Target, a globin family profile domain-containing protein known from a viral metagenome: MTHSKSKLLSIFFDQWEAFFDELIRCFPGDVDFPRLKSYLRIGRAVNPKRVVTAVQKHMFPFENLVRSKNADFFLKYPFSEYDGKEDIQYVIQKVKALWFELSPNNQSVVLDYVIILVDLLHRYLAMP
Starting binder, a 117-residue nanobody (VHH): QVQLVESGGGLVQAGGSLRLSCAASGIDFDLSSMAWYRQDPGKQRALVARIFIDGSTNYDDSVKGRFTISRDNAKNTVHLQMNSLKPEDTAVYYCNALDDETAKRYWGQGTQVTVSS

Predicted complex (target, then binder):
């Protein structure tokens, strides 16, 4: 089925919101995931293309790891390119710590969402 | 309703080839990543090969160089070309879809592949 660029963008944001909903379900006491979802919804309403650019900048360097579902490499990677960027390092260390609290089934669901987001972004950017 | 229907399984001698096919209906095939899994008796299903919506692929190490996954979006089909088959490849093979729009996974009924020595 053929999808318009605007439809793909809508699906991309819907799946980002669903991904945060899944994280909130897995970690109901966490305050960061509801806040991140709220920021996403504001960015979606105000400047969705800027959100896409930020996701592309930070996710695409790791797309091969995402697609291989290689969590072990991610957990061991130091992310030294983000040294001195305290907000980004905080998020990275939070993700590493919370990974071990997820069941294997929930780990698979989380990885599926990240794969879906990369797939949709690639399709959106490939549209003329 | 989503349906994934496998075909092309059967009995083949070691060293031979088989081509598995999976016909998909009721899903947005263009926005679904497709995969082949295998199941040995008493074990969980294990990934054999995956093909993403952009055509890139991922293989289990035991089949690299012998198996090739491909998709035909015009026909809503995914295929697994299985070459240089070994008795260890004997299993039930399942087609799987991950729908990017709903985040739901779907499974076919399975097709038996048997490789004799």
């Amino acid at each position: 089925m053929t999808h318009s660029k605007s439809k793909l963008l809508s699906i991309f944001f819907d799946q980002w919101e669903a991904f945060f909903d899944e994280l909130i379900r897995c970690f109901p006491g966490d305050v960061d995931f509801p806040r991140l979802k709220s920021y996403l919804r504001i960015g979606r309403a105000v400047n969705p293309k800027r959100v896409v650019t930020a996701v592309q900048k930070h996710m695409f360097p790791f797309e091969n790891l995402v697609r291989s579902k290689n969590a072990d490499f991610f957990l061991k990677y130091p992310f030294s390119e983000y040294d001195g960027k305290e907000d980004i390092q905080y998020v990275i260390q939070k993700v590493k710590a919370l990974w071990f609290e997820l069941s294997p089934n929930n780990q698979s669901v989380v990885l599926d969402y990240v794969i879906i987001l990369v797939d949709l972004l690639h399709r959106y950017l490939a549209m003329p | 309703q989503v349906q994934l229907v496998e075909s092309g399984g059967g009995l083949v001698q070691a060293g031979g080839s088989l081509r598995l096919s999976c016909a998909a209906s009721g899903i947005d095939f263009d926005l679904s990543s497709m995969a082949w899994y295998r199941q040995d008796p008493g074990k969980q299903r294990a990934l054999v090969a995956r093909i993403f919506i952009d055509g890139s692929t991922n293989y289990d190490d035991s089949v690299k160089g012998r198996f090739t996954i491909s998709r035909d979006n015009a026909k809503n089909t995914v295929h697994l070309q299985m070459n240089s088959l070994k008795p260890e490849d004997t299993a039930v093979y399942y087609c799987n879809a991950l729908d990017d729009e709903t985040a739901k996974r779907y499974w076919g009924q399975g097709t038996q592949v048997t490789v004799s020595s």

Numbering runs sequentially along each chain as shown, so the nanobody positions are not Kabat numbers. The site lies mostly on target helices, with M1, T2, H3 and K69 in loops. It has a greasy strip (L8, I11, Y113, I115, I116, L120), edged by the acids D112 and D119 and the bases K7, R67, K69 and R123. CDR1 of the nanobody sits near H3, L8 and R123, CDR2 near R67, I115 and D119, and CDR3 along I11, Q15, D112 and I116. Everything below, structures and outcomes alike, was computed from predicted complexes judged at the interface; nothing was measured. Each mutant was compared with the parent, meaning the best design up to that point.

The first mutant was D100W, in CDR3. In the parent, D100 made a backbone hydrogen bond to the target's Q15, packed against I116 and L120, and sat close to D119, an acid like itself. The modelled interaction got far weaker. No dependable placement of the nanobody came out, so there were no new contacts to read. Tryptophan's bulk may have been too much for this spot. The parent stayed as it was.

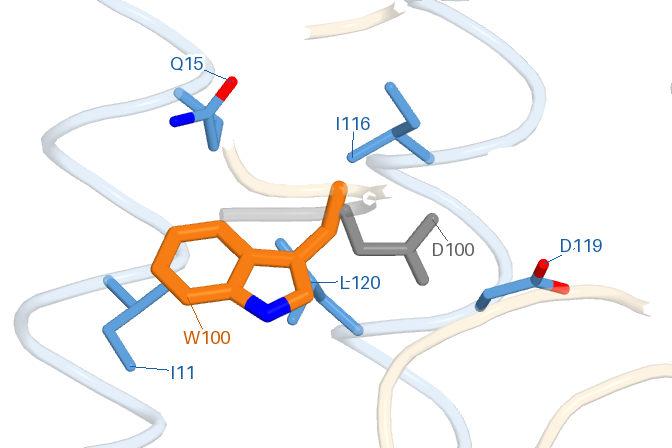
Close-up of D100W, with the old side chain in gray, the new one in orange and the target's I11, Q15, I116, D119 and L120 in blue. In every panel, a dashed line is a polar contact in that particular model; the text goes by what most predictions agree on, which may be fewer bonds.

Next came D28N + L31E + L98R. D28 hydrogen-bonded to the target's H3, L31 packed on H3 and L8, and L98 packed on D112 and I116. This mutant greatly underperformed the parent in silico, and its binding mode was left unresolved. Two of the mutations put charge where leucines had met greasy residues, which probably hurt, but the trio can't be pulled apart from this result. The parent was kept.

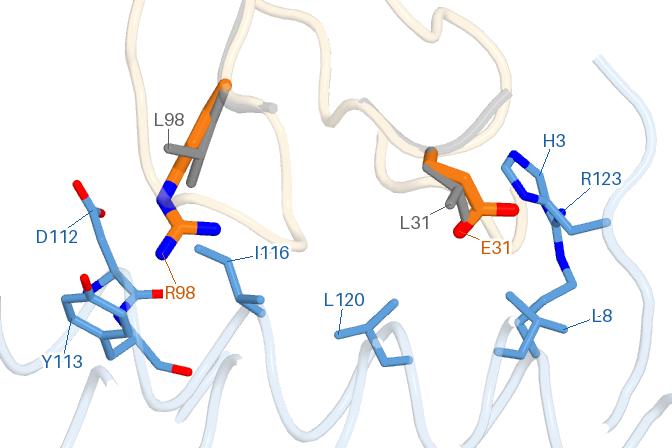
Close-up of L31E and L98R laid onto the parent's pose, with the target's H3, L8, D112, Y113, I116, L120 and R123.

L31E was then tried alone, replacing the CDR1 leucine that packed on H3 and L8. Predicted affinity was far lower, again with no trustworthy pose. As a single mutation, this one isolates the effect: a charged glutamate most likely can't replace leucine's greasy contact with L8. The parent didn't change.

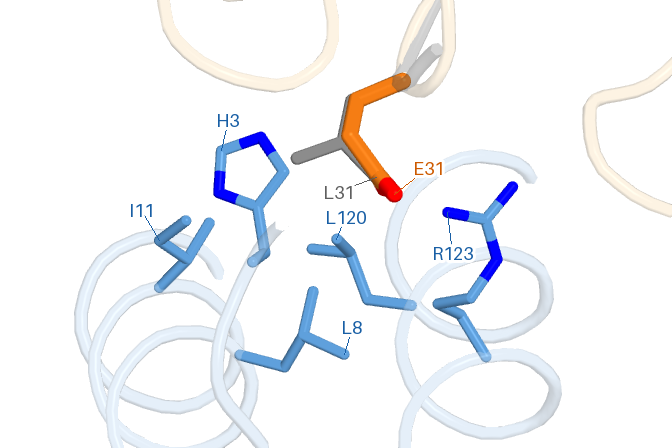
Close-up of L31E laid onto the parent's pose, with the target's H3, L8, I11, L120 and R123.

The next mutant was D30E + D100W. D30, in CDR1, had a salt bridge and a backbone hydrogen bond to the target's R123; D100 had the contacts described earlier. Predicted affinity decreased sharply, and the model gave no clear docking. D30E keeps the negative charge facing R123, while D100W had already failed by itself, so the tryptophan is the likelier culprit. The parent carried on unchanged.

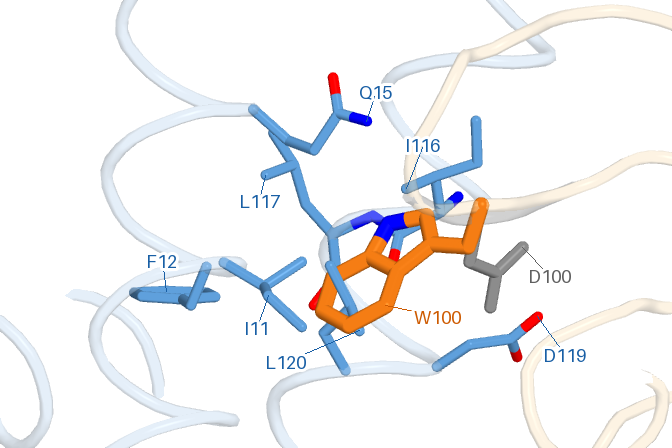
Close-up of D100W laid onto the parent's pose, with the target's I11, F12, Q15, I116, L117, D119 and L120.

R105H changed a CDR3 arginine that formed a salt bridge with the target's D112 but also sat near K69, another positive charge. This mutant outperformed the parent in silico. H105 hydrogen-bonded to D112 and packed on it, and the clash of like charges with K69 was no longer there, which may be why histidine suited the spot better. R105H became the new parent.

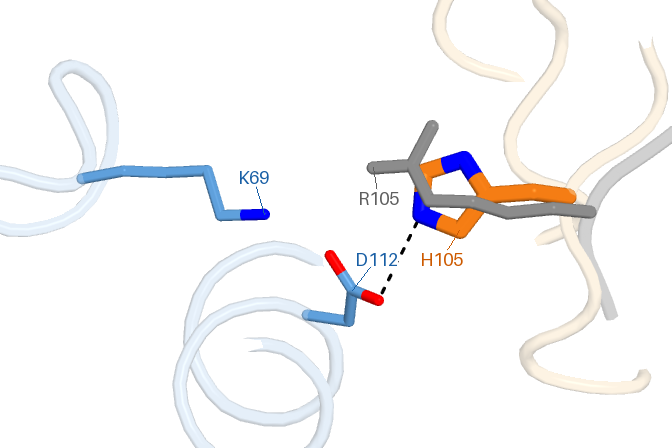
Close-up of R105H, with the target's K69 and D112.

D28R + L31E went back to CDR1, where D28 hydrogen-bonded to H3 and L31 packed on H3 and L8. The mutant is expected to have much reduced affinity, and no contacts could be assigned with confidence. L31E had been just as damaging alone, so this says little about arginine at position 28. The parent was retained.

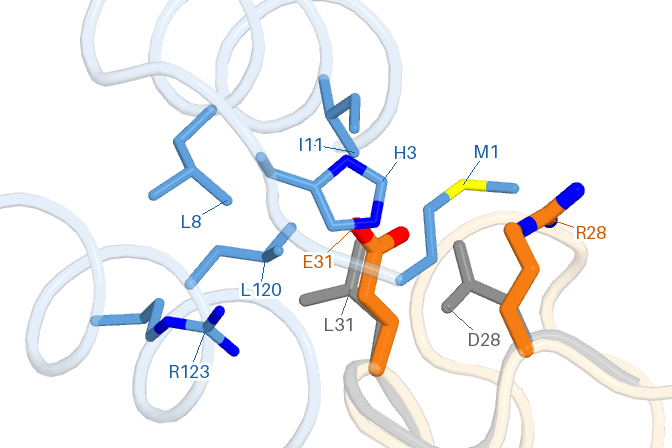
Close-up of D28R and L31E laid onto the parent's pose, with the target's M1, H3, L8, I11, L120 and R123.

D28E + I53E + D100T touched all three loops. D28 bonded to H3, I53 in CDR2 packed on the target's D119, and D100 kept its Q15, I116 and L120 contacts. The modelled interaction became much weaker, without a convincing pose. I53E would bring a negative charge towards D119, a plausible source of repulsion, though the three mutations were never separated. The parent stood.

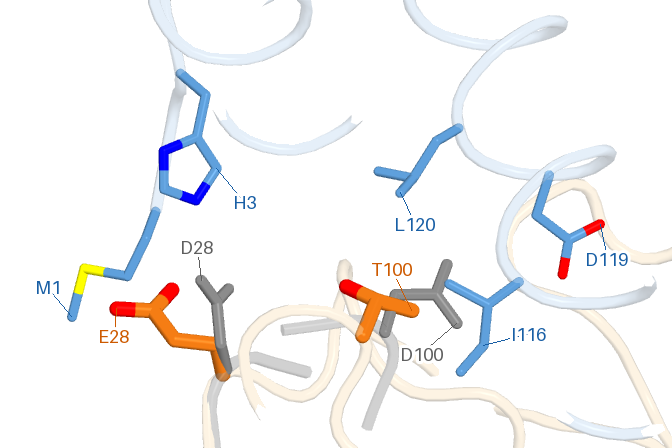
Close-up of D28E and D100T, with the target's M1, H3, I116, D119 and L120.

D30E was now tested by itself. In the current parent, D30 packed on the target's M1 and made a backbone hydrogen bond to R123. Predicted affinity was essentially level with the parent. E30 formed a salt bridge with R123 in place of those contacts, and N58 gained a hydrogen bond to the backbone of R67. Both residues are acidic, so it makes sense that either could face R123. With nothing gained overall, the parent kept D30.

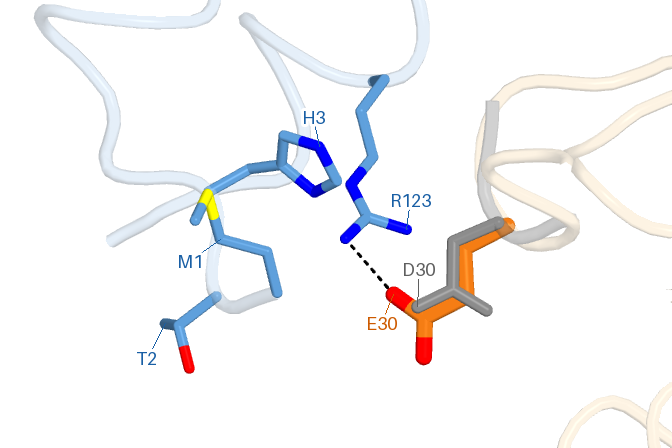
Close-up of D30E, with the target's M1, T2, H3 and R123.

D30T + L31I + F52L was another triple. D30 touched M1 and R123, L31 packed on H3 and L8, and F52 in CDR2 packed on R67 and I115. This mutant fell far behind the parent in silico, and its interface could not be modelled reliably. D30T removes the negative charge opposite R123, and F52L removes an aromatic ring; either could matter, but the data don't say which did. The parent remained.

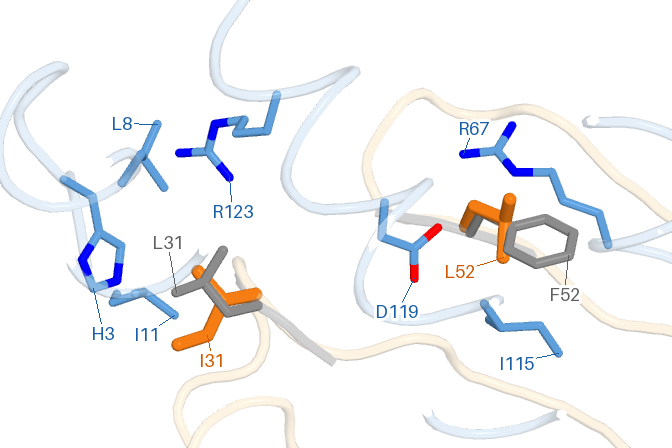
Close-up of L31I and F52L laid onto the parent's pose, with the target's H3, L8, I11, R67, I115, D119 and R123.

L98N was a single mutation in CDR3, where L98 packed on D112 and I116. Predicted affinity dropped heavily, and the pose was lost. Asparagine is polar and a poor stand-in for a greasy side chain against I116, which is the likely reason. The parent was untouched.

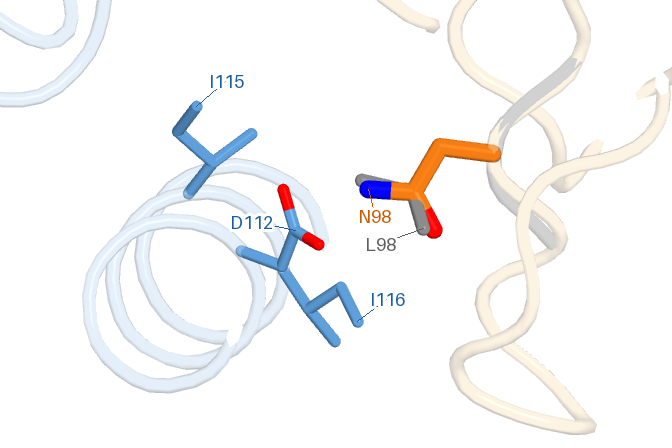
Close-up of L98N laid onto the parent's pose, with the target's D112, I115 and I116.

D30E + I53T + E101R came next. D30 touched M1 and R123, I53 packed on D119, and E101 in CDR3 packed on I11. Predicted affinity was higher than the parent's. T53 made both backbone and side-chain hydrogen bonds to D119 and packed on D119 and R123; E30 kept the backbone bond to R123, and R101 still packed on I11. A polar threonine plausibly suits an acid better than isoleucine does. D30E had been neutral alone, but the other two weren't separated, so the credit stays shared. All three mutations went into the new parent.

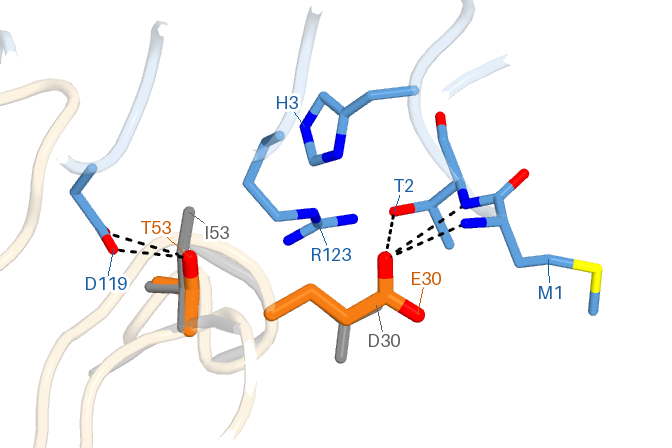
Close-up of D30E and I53T, with the target's M1, T2, H3, D119 and R123.

T53P + S56R changed two CDR2 residues: T53, with its D119 bonds and R123 packing, and S56, which hydrogen-bonded to R67. The mutant is expected to bind far less tightly, with no settled arrangement at the interface. Proline has no hydroxyl to offer D119, and S56R sets one positive charge near another, so either mutation could be to blame. The parent was not replaced.

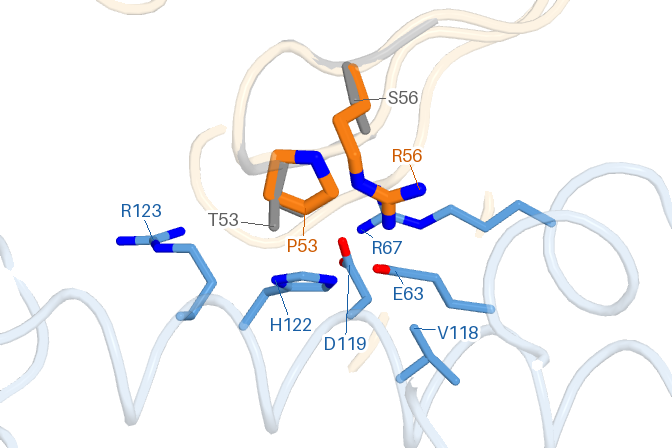
Close-up of T53P and S56R laid onto the parent's pose, with the target's E63, R67, V118, D119, H122 and R123.

T53V + S56Y + L98I altered the same two CDR2 positions plus L98, which packed on D112 and I116. The modelled interaction weakened drastically, and again the contacts were undefined. Valine, like proline, lacks the threonine hydroxyl, which may have contributed; the separate shares of S56Y and L98I are unknown. The parent held.

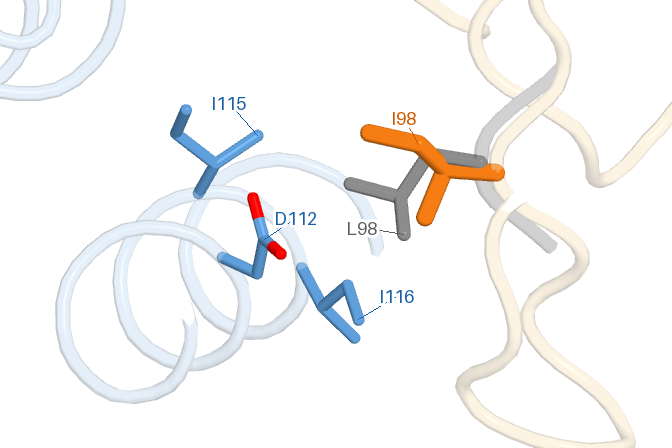
Close-up of L98I laid onto the parent's pose, with the target's D112, I115 and I116.

D100L + H105K was a CDR3 pair. D100 had its backbone bond to Q15, packing on I116, D119 and L120, and an acidic neighbour in D119; H105 bonded to and packed on D112. Predicted affinity barely moved. L100 kept the backbone bond and the packing without the like charge. K105 formed a salt bridge with D112 and a hydrogen bond to the target's S108, but returned a positive charge to K69's vicinity. These effects may have cancelled out. Neither mutation was carried forward.

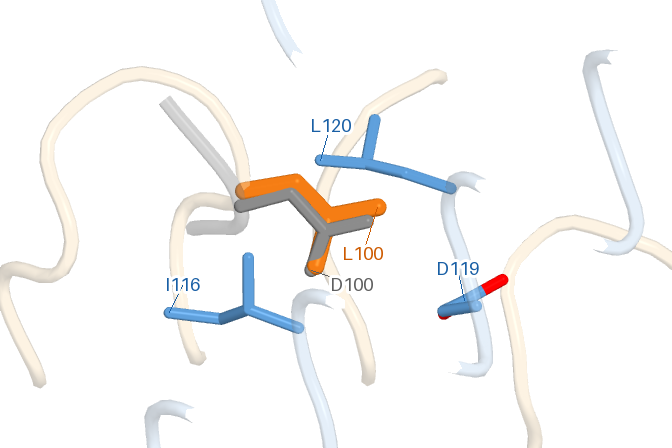
Close-up of D100L, with the target's I116, D119 and L120.

T57A + D100Y paired a CDR2 residue that had no steady contact with the target and the same CDR3 aspartate. The mutant is expected to have enhanced affinity over the parent. Y100 packed on I116, D119 and L120 and hydrogen-bonded to D119, while R101 picked up a backbone bond to Q15. A57 touched nothing steadily, so the contacts point to tyrosine, which offers a ring for the greasy residues and a hydroxyl in place of a repelling charge. Still, the pair was not split. Both mutations joined the parent.

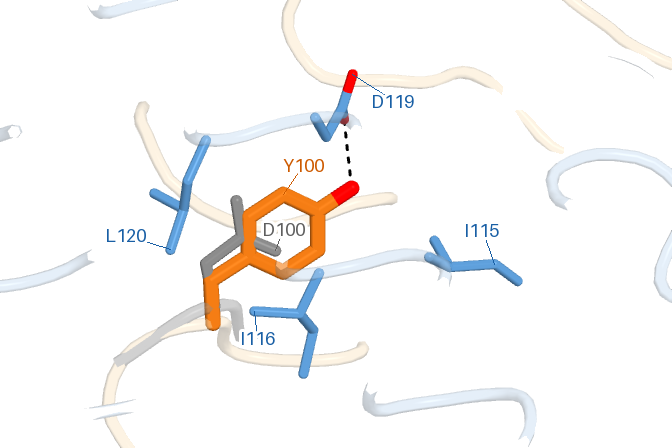
Close-up of D100Y, with the target's I115, I116, D119 and L120.

F52D + Y100Q + H105S changed F52, packed on R67, I115 and D119; Y100, with the contacts just given; and H105, on D112. Predicted affinity was lower, though the pose survived. D52 gained a salt bridge with R67 but sat near the like-charged D119, Q100 bonded to Q15 and D119 but lost L120, and S105 had no steady contact. Less greasy and aromatic surface probably explains part of the drop, with no way to divide it among the three. The parent was kept.

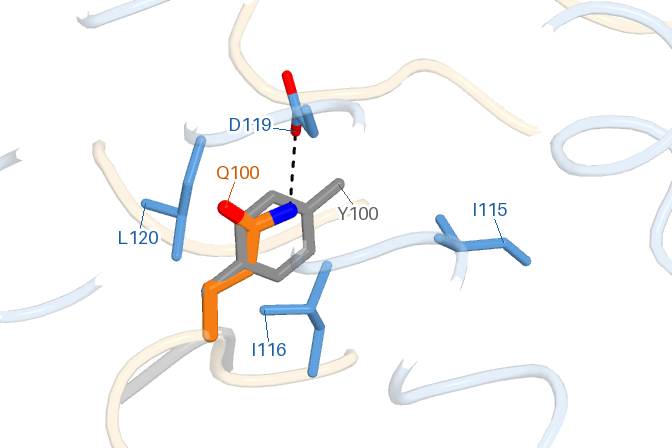
Close-up of Y100Q, with the target's I115, I116, D119 and L120.

The best design overall was therefore the T57A + D100Y mutant, which carries D30E, I53T, T57A, D100Y, E101R and R105H relative to the start. Its predicted affinity was far higher than the starting design's: QVQLVESGGGLVQAGGSLRLSCAASGIDFELSSMAWYRQDPGKQRALVARIFTDGSANYDDSVKGRFTISRDNAKNTVHLQMNSLKPEDTAVYYCNALDYRTAKHYWGQGTQVTVSS

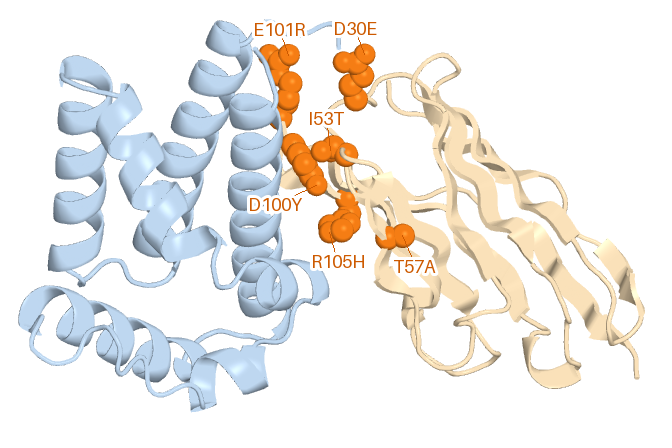
The whole final complex, target in pale blue and binder in pale orange, with the side chains that differ from the start as orange spheres.

So what does this target want from a binder? The predictions favor greasy anchors at positions 31 and 98, against L8 and I116: a charge at 31 or an asparagine at 98 was enough to lose the pose. Position 100 favors a side chain that can lie on I116 and L120, with tyrosine also bonding to D119; leucine looked tolerable, tryptophan didn't in the original background. At 105, histidine against D112 looks better than arginine, probably because K69 is close by. Position 30 wants an acid near R123, and aspartate and glutamate did about equally well. A small hydroxyl residue at 53 seems to suit D119, and keeping F52 on I115 and S56 on R67 looks prudent, though these three rest on combined mutations. D54 also forms a salt bridge with R67 and was never varied. R101 is harder to explain, since it sits near the positively charged K7. In general, avoid burying charge or polar groups against the greasy strip, and avoid placing acids by D119 or bases by K69 and R67 unless another contact pays for them.